The starting design was a 69-residue minibinder of three helices, which laid its second helix against the target, a DUF86 domain-containing protein from Methanomicrobiales. All structures and binding effects here were predicted by a model, so experiments might show something different.

Target sequence: MKTPRSTLDYLDDILDAAGKIEIFTRGMSYEEFSGDDKTIYAVTRALEVIGEATKCIPHQVRERYPSLPWSEMAGMRDKLIHAYFGINRAIIWRTIRDDIPPLRSAVQCLLGDLAAEETGD

Starting design: SDEEVEELYQEFYKEALAEAEAIAKAAGQANALINLYVRWTIVNKFDKMYENGEISKEILDKIYDRIAQ

Folding the sequences together gives this model.
């Protein structure tokens, strides 16, 4: 498909990836997570999607929501793919348990605000 | 040493937290993402120290373990 992607599309990508992280890890302990290579790969990919989609959000949008940690969101892929140190499973775990749920909520609010502004018709 | 790692971690934690709170206050927004900002800001600072040769890989790994607590 060759339809240009909008800011709302990229925000949807972030929400979808964050939602998948929650689903993939629901009910897991850290011990179960750290031993589950398939789940770790899936979560890592979802975090990469968040980072890449964030890079596509225009500066004007980011300036309206300065309390969102845009730079840190965009950099997630690079930190998680730092392969010669290995995947730091404990940092990934803290990120998905502590950081992703409030990130999801904040992005959901932002998407709602922007969608309302564009829904003039 | 473990004490030196903890002291350096606490120093950067306090700095990152103050920065995150100032941003939220200036924006007039609740900062539900303060922990994300703080954690990844600290990770970035220590990664840069390691890349610059200011800390060893062994110290960086201890700091990562501390951040994950």
């Amino acid at each position: 498909m060759k339809t240009p992607r909008s800011t709302l599309d990229y925000l949807d990508d972030i929400l979808d990836a964050a939602g998948k992280i929650e689903i993939f890890t629901r009910g897991m302990s850290y011990e179960e997570f750290s031993g589950d290579d398939k789940t770790i790969y899936a979560v890592t990919r979802a975090l990469e999607v968040i980072g890449e989609a964030t890079k596509c959000i225009p500066h004007q949008v980011r300036e309206r929501y300065p309390s969102l940690p845009w730079s840190e969101m965009a950099g997630m892929r690079d930190k998680l793919i730092h392969a010669y140190f290995g995947i730091n499973r404990a940092i990934i775990w803290r990120t998905i348990r502590d950081d992703i749920p409030p990130l999801r909520s904040a992005v959901q609010c932002l998407l709602g605000d922007l969608a309302a502004e564009e829904t003039g018709d | 040493s473990d004490e030196e790692v903890e002291e350096l971690y606490q120093e950067f934690y306090k700095e990152a937290l103050a920065e995150a709170e100032a941003i939220a206050k200036a924006a007039g927004q609740a900062n539900a993402l303060i922990n994300l900002y703080v954690r990844w800001t600290i990770v970035n600072k220590f990664d840069k120290m390691y890349e610059n040769g200011e800390i060893s890989k062994e110290i960086l790994d201890k700091i990562y373990d501390r951040i994950a607590q």

At the centre of binder helix 2, Trp40 rested against target Glu72, Lys79, Leu80, Ile91 and Thr95. Binder Leu33 and Leu36 covered a largely nonpolar patch around target Pro69, and binder Arg39 formed a salt bridge with target Asp99. Helix 1 and the following loop met target Pro66 and Ser67, while helix 3 met target Ala90 and Ile91.

Each variant was made from and compared with the reference, the best design up to that point. Residues below belong to the binder unless labelled as the target's.

## Variant 1: position 23

The Ile23 to Asn form of the binder was predicted to grip the target about as tightly, and the reference was kept. Ile23, in helix 1, had rested on target Pro66, whereas the polar Asn found no steady partner. That contact therefore seemed dispensable.

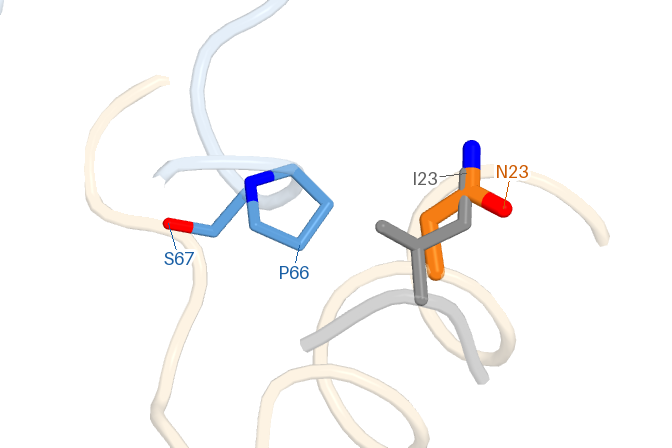
Ile23 to Asn, with the old side chain in gray, the new one in orange, and target Pro66 and Ser67 in blue. Dashes in these pictures mark polar contacts in a single prediction; the description keeps to bonds found in a majority of the models.

## Variant 2: position 43

With Val43 to Ile applied in helix 2, predicted binding went up, and this variant became the reference. Val had lain against target Lys79, while Ile reached target Ile91. One extra carbon probably let it pair with a more hydrophobic neighbour.

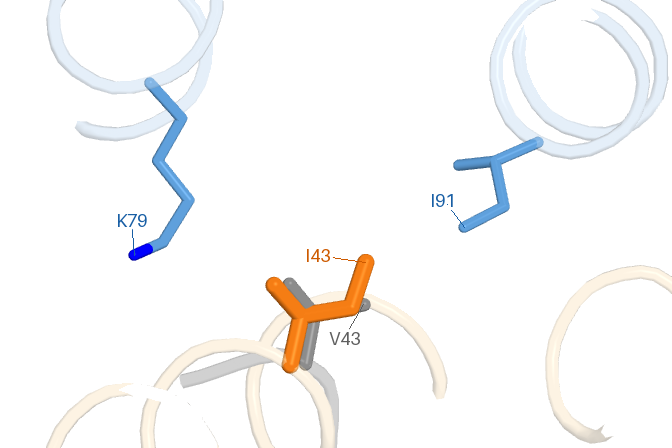
Val43 to Ile, with target Lys79 and Ile91.

## Variant 3: positions 23 and 43

Owing to Ile23 to Ala and Ile43 to Leu, the modelled complex weakened, and neither was kept. Ala23 gave up only faint contacts, and Leu43 still met target Ile91. Since position 23 had tolerated Asn, the different branching of Leu was the likelier cause, though it was not tested alone.

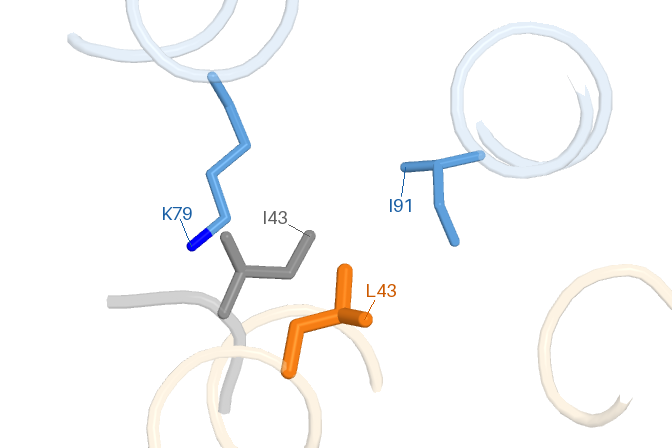
Ile43 to Leu, with target Lys79 and Ile91.

## Variant 4: position 27

When Ala27 to Met was modelled in helix 1, the complex was destabilized, so Ala stayed. Both side chains sat against target Pro66, leaving the loss unexplained by contacts. The longer Met may have fitted the space poorly.

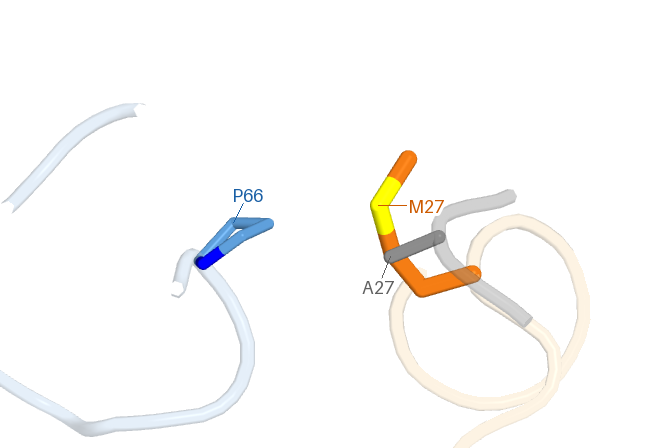
Ala27 to Met, with target Pro66.

## Variant 5: positions 37 and 39

The form carrying Tyr37 to Gln and Arg39 to Ala was predicted to grip far less tightly and was dropped. In helix 2, Tyr37 had covered target Pro69 and Glu72, and Arg39 had formed salt bridges with target Asp98 and Asp99. The variant could not be placed reliably on the target, perhaps for want of the ring, the charge or both.

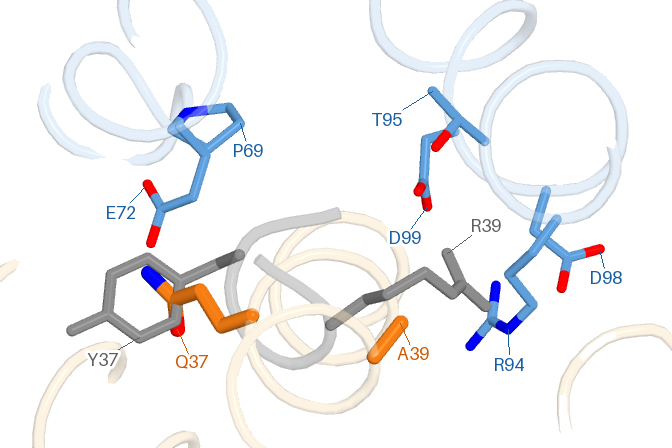
Tyr37 to Gln and Arg39 to Ala, with target Pro69, Glu72, Arg94, Asp98 and Asp99.

## Variant 6: position 44

Once Asn44 to Ala was applied, computed binding rose, giving a new reference. Ala lost a hydrogen bond to target Lys79 but stayed against that residue, while Leu33 shifted toward target Tyr65 and Ser67. Ala suits a helix better than Asn and has no polar side chain to strip of water, which may have outweighed the lost bond.

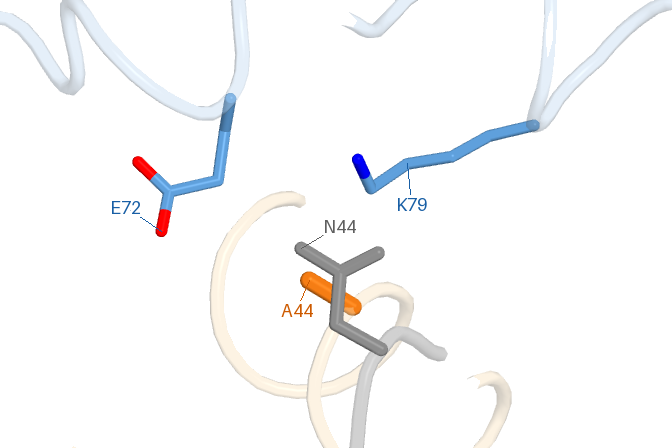
Asn44 to Ala, with target Glu72 and Lys79.

## Variant 7: positions 29 and 36

Owing to Gln29 to Asn and Leu36 to Trp, the predicted complex weakened greatly, and both were discarded. From its loop, Gln29 had hydrogen-bonded to target Arg64 and Ser67, whereas the shorter Asn only grazed the latter. Trp36 spread onto target Glu72, Met73 and Met76 but left target Leu103. Lost reach at one site or excess bulk at the other could have been responsible.

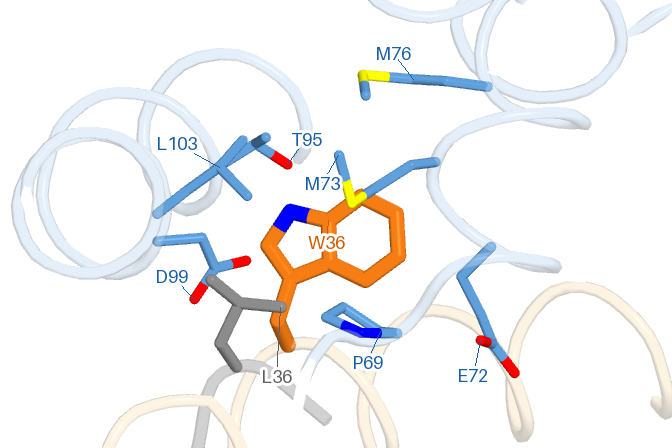
Leu36 to Trp, with target Pro69, Glu72, Met73, Met76, Asp99 and Leu103.

## Variant 8: positions 1 and 41

When Ser1 to Gly and Thr41 to Val were modelled, the complex was stabilized, and both entered the reference. Position 1 had no lasting target contact in either form. Val41 settled against target Glu72, which Thr had only brushed, and Asp47 gained contact with target Lys79. Trading a hydroxyl for a methyl plausibly improved the packing of helix 2.

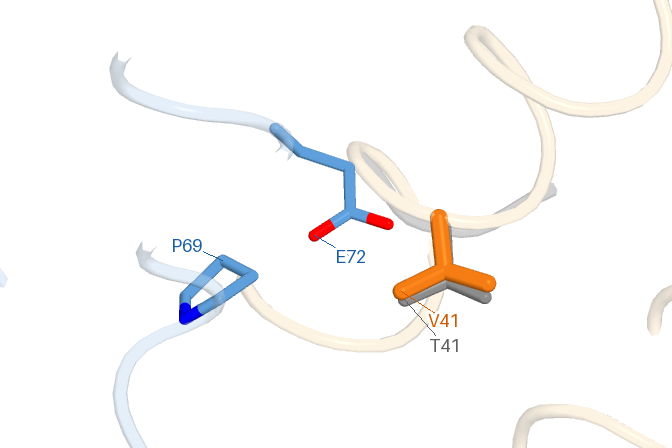
Thr41 to Val, with target Pro69 and Glu72.

## Variant 9: positions 33 and 37

The binder with Leu33 to Tyr and Tyr37 to Glu was predicted to hold the target far less tightly and was set aside. Leu33 had nestled among target Tyr65, Leu68, Pro102 and Ala106, and Tyr37 had lain on target Pro69. No dependable bound arrangement emerged. Added bulk, added charge or both may have been unsuited to this nonpolar patch.

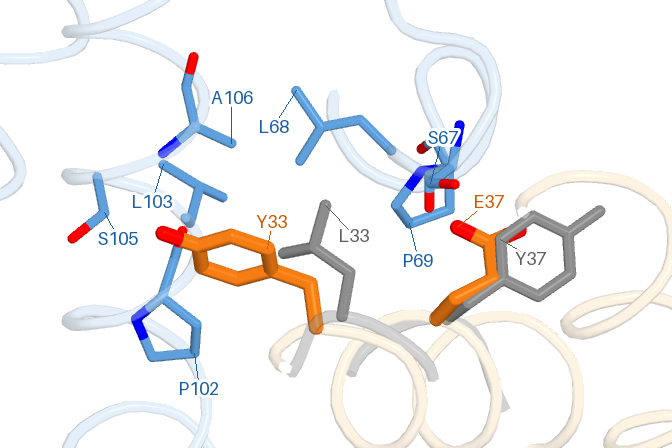
Leu33 to Tyr and Tyr37 to Glu, laid onto the earlier design's pose, with target Leu68, Pro69, Pro102 and Ala106.

## Variant 10: positions 41 and 61

With Val41 to Thr and Asp61 to Glu applied, predicted binding went down, and the reference stood. Thr41 hydrogen-bonded to target Glu72, while position 61 in helix 3 swapped a faint contact with target Asn88 for one with target Phe85. Together with variant 8, this suggested a preference for Val41, although each comparison included a second mutation.

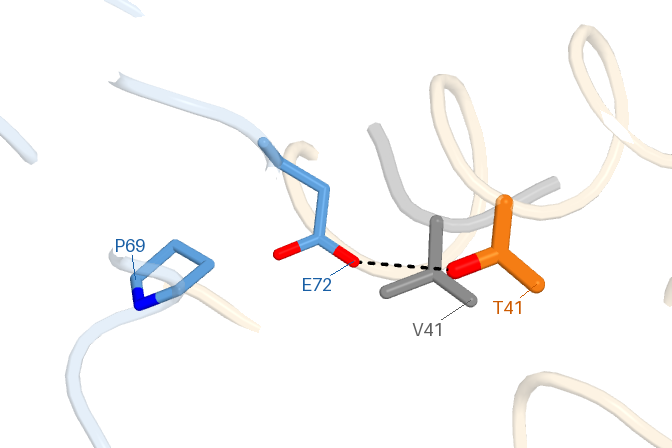
Val41 to Thr, with target Pro69 and Glu72.

## Variant 11: position 44

Owing to Ala44 to Asp, the modelled complex weakened sharply, so Ala was retained. Asp formed a salt bridge with target Lys79, but contacts with target Tyr65 and Pro66 disappeared elsewhere. Dehydrating a carboxylate and placing a poor helix former in helix 2 may have cost more than the bridge returned.

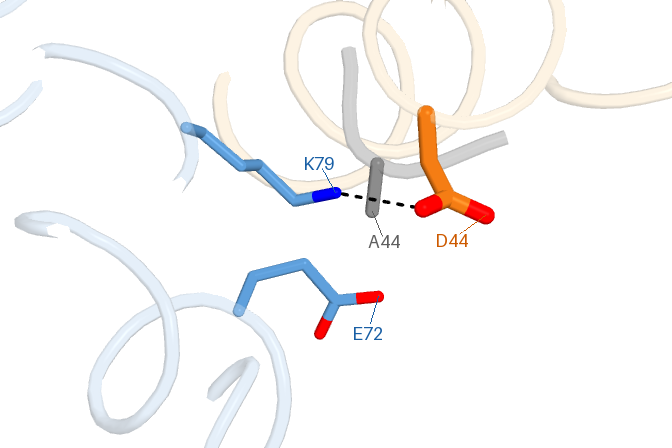
Ala44 to Asp, with target Glu72 and Lys79.

## Variant 12: positions 44 and 60

When Ala44 to Trp and Leu60 to Ser were modelled, the complex was essentially unaffected, and neither was adopted. Trp44 lay across target Glu72, Gly75 and Lys79 and hydrogen-bonded to the target backbone, while Ser60 in helix 3 lost a marginal contact with target His82. Position 44 apparently had room for a large ring, though the pair brought no net gain.

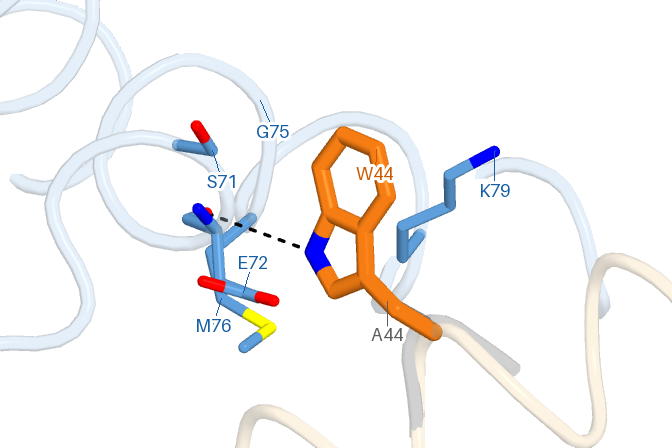
Ala44 to Trp, with target Glu72, Gly75 and Lys79.

## Variant 13: position 32

The Ala32 to Ser form was predicted to grip more tightly and became the reference. Both versions of this helix 2 residue only skimmed target Pro102, so local contacts did not explain the gain. Elsewhere, Trp40 reached target Ile100 and Asp61 gained a backbone hydrogen bond with target Asn88, hinting at a subtle reseating.

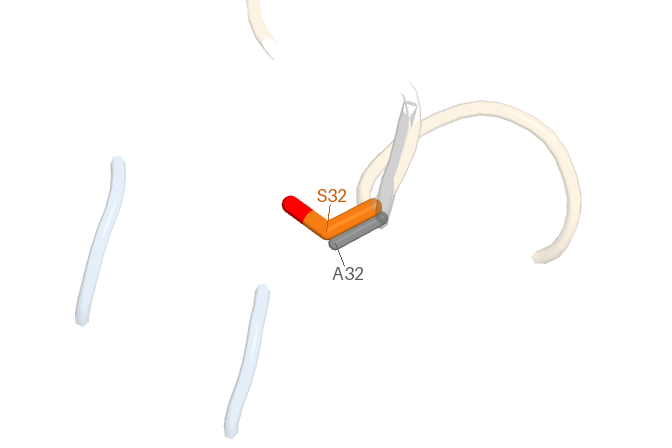
Ala32 to Ser, with no target residue close enough to be drawn.

## Variant 14: position 65

With Asp65 to Ser applied in helix 3, computed binding stayed roughly flat, and Asp remained. Both residues hydrogen-bonded to target Asn88, suggesting that this neutral amide did not need a charged partner.

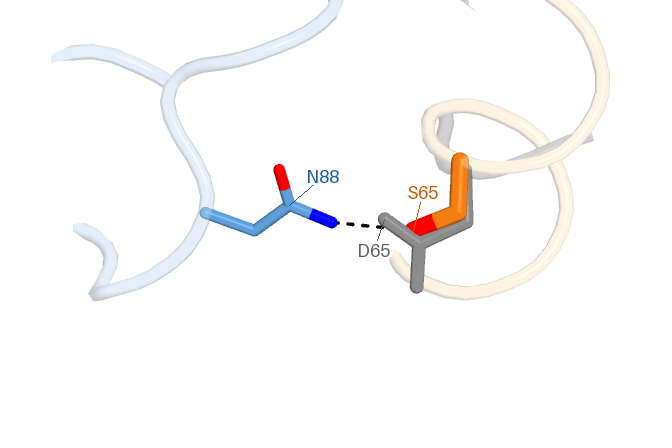
Asp65 to Ser, with target Asn88.

## Variant 15: position 43

Owing to Ile43 to Val, the predicted complex became much weaker, and Ile was kept. By now Ile43 sat among target Met76, Leu80 and Ile91, whereas Val fell back onto target Lys79. This lone reversal supported the idea that Val was too short to reach the hydrophobic cluster.

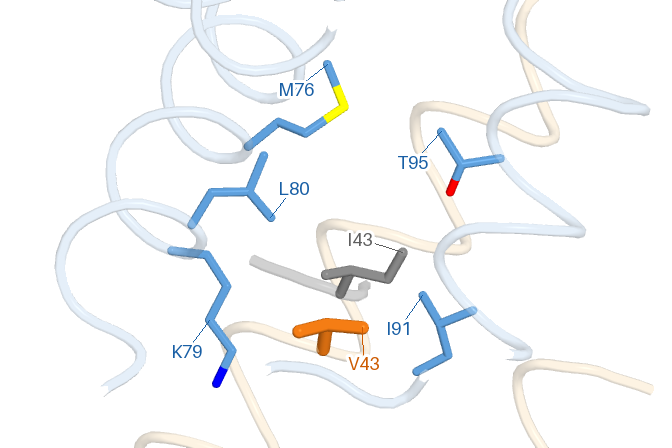
Ile43 to Val, with target Met76, Lys79, Leu80 and Ile91.

## Variant 16: positions 16 and 51

When Ala16 to Ile and Glu51 to Lys were modelled, the complex was stabilized, and both were carried forward. Glu51 in helix 2 had hydrogen-bonded to target His82, while Lys only brushed target Asp78 and His82. Position 16 in helix 1 made no steady target contact either way. Attraction to target Asp78 or better packing within the binder might have helped, but the mutations were not separated.

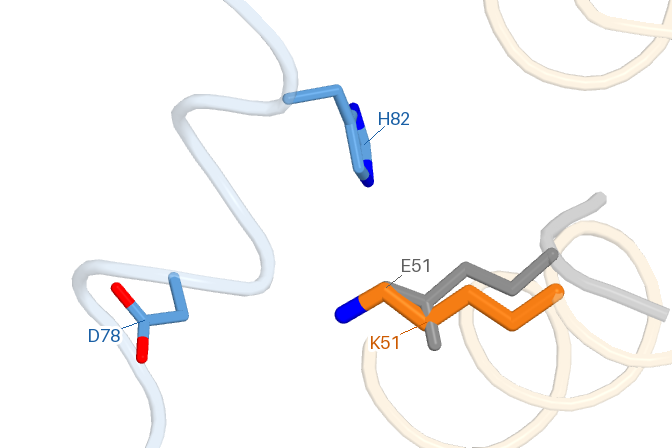
Glu51 to Lys, with target Asp78 and His82.

## Variant 17: position 64

The Tyr64 to Phe form was expected to grip about as tightly, leaving the reference unchanged. In helix 3, Tyr had hydrogen-bonded to the backbone of target Lys79 and touched target His82, Asn88 and Ile91. Phe kept only the last of these contacts, so the hydroxyl seemed to add little.

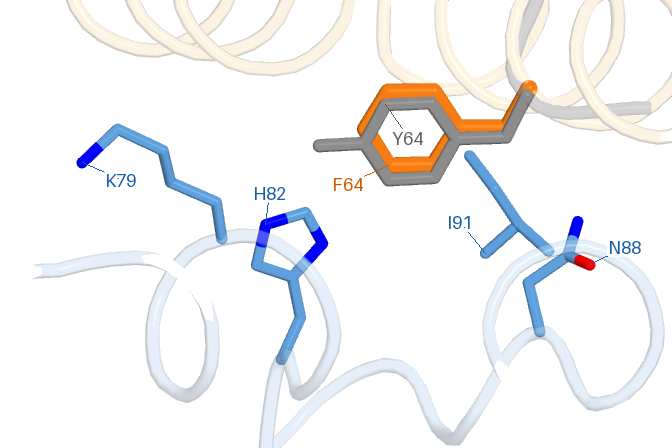
Tyr64 to Phe, with target Lys79, His82, Asn88 and Ile91.

## Variant 18: positions 29 and 69

With Gln29 to Trp and Gln69 to Phe applied, predicted binding fell steeply, and both were rejected. Trp29 exchanged the hydrogen bonds to target Arg64 and Ser67 for bonding to the backbone of target Pro66. At the C terminus, Phe69 met target Tyr30 and Ala90, but the backbone hydrogen bond with target Arg94 was lost. As in variant 7, disruption of the Gln29 network was a plausible but unproven cause.

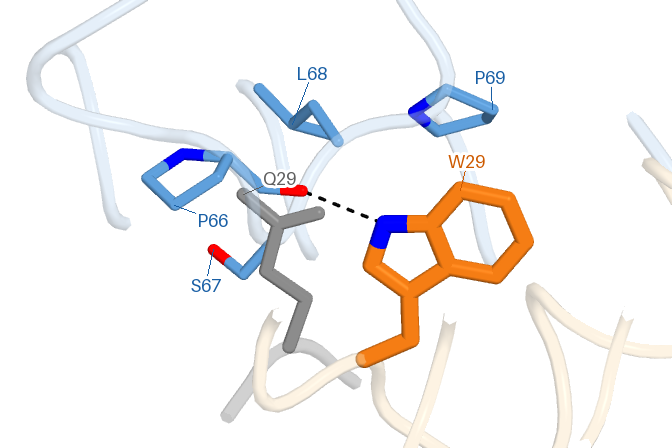
Gln29 to Trp, with the old binder laid onto the new pose beside target Pro66, Ser67, Leu68 and Pro69.

## The final design

The best design was variant 16, predicted to bind far better than the start. It carried Ser1 to Gly, Ala16 to Ile, Ala32 to Ser, Thr41 to Val, Val43 to Ile, Asn44 to Ala and Glu51 to Lys.

Final sequence: GDEEVEELYQEFYKEILAEAEAIAKAAGQANSLINLYVRWVIIAKFDKMYKNGEISKEILDKIYDRIAQ

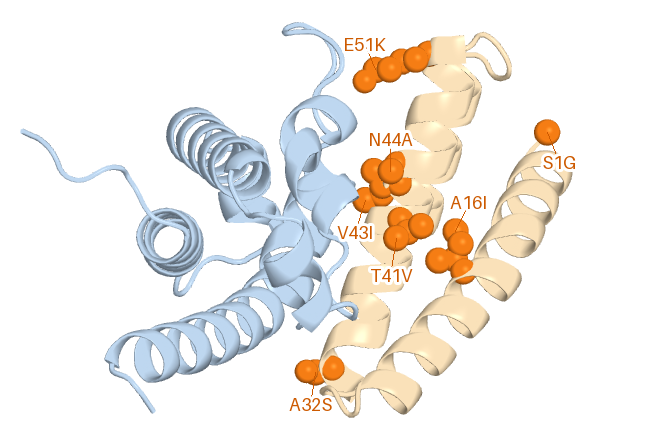
The final complex, with the target in pale blue, the binder in pale orange and side chains that differ from the start as orange spheres.

The predictions favored a largely nonpolar face on helix 2. Trp40, never mutated, sat at its centre among target Met73, Met76, Ile100 and Leu103. The clearest preference was for Ile at position 43, reaching target Met76, Leu80 and Ile91. Ala was favored over Asn or Asp at 44, Ser over Ala at 32, and probably Val over Thr at 41.

Leu33, Leu36 and Tyr37 covered the patch around target Pro69 and Pro102. Gln29 supplied hydrogen bonds around target Ser67, and Arg39 offered a positive charge to target Asp98 and Asp99. Every variant that replaced any of these binder residues fared far worse, although each carried two mutations. The predictions were more tolerant of Asn at 23, Phe at 64 and Ser at 65.

They argued against shortening Ile43, enlarging Ala27 to Met, or placing an acid at 44, even one able to form a salt bridge with target Lys79.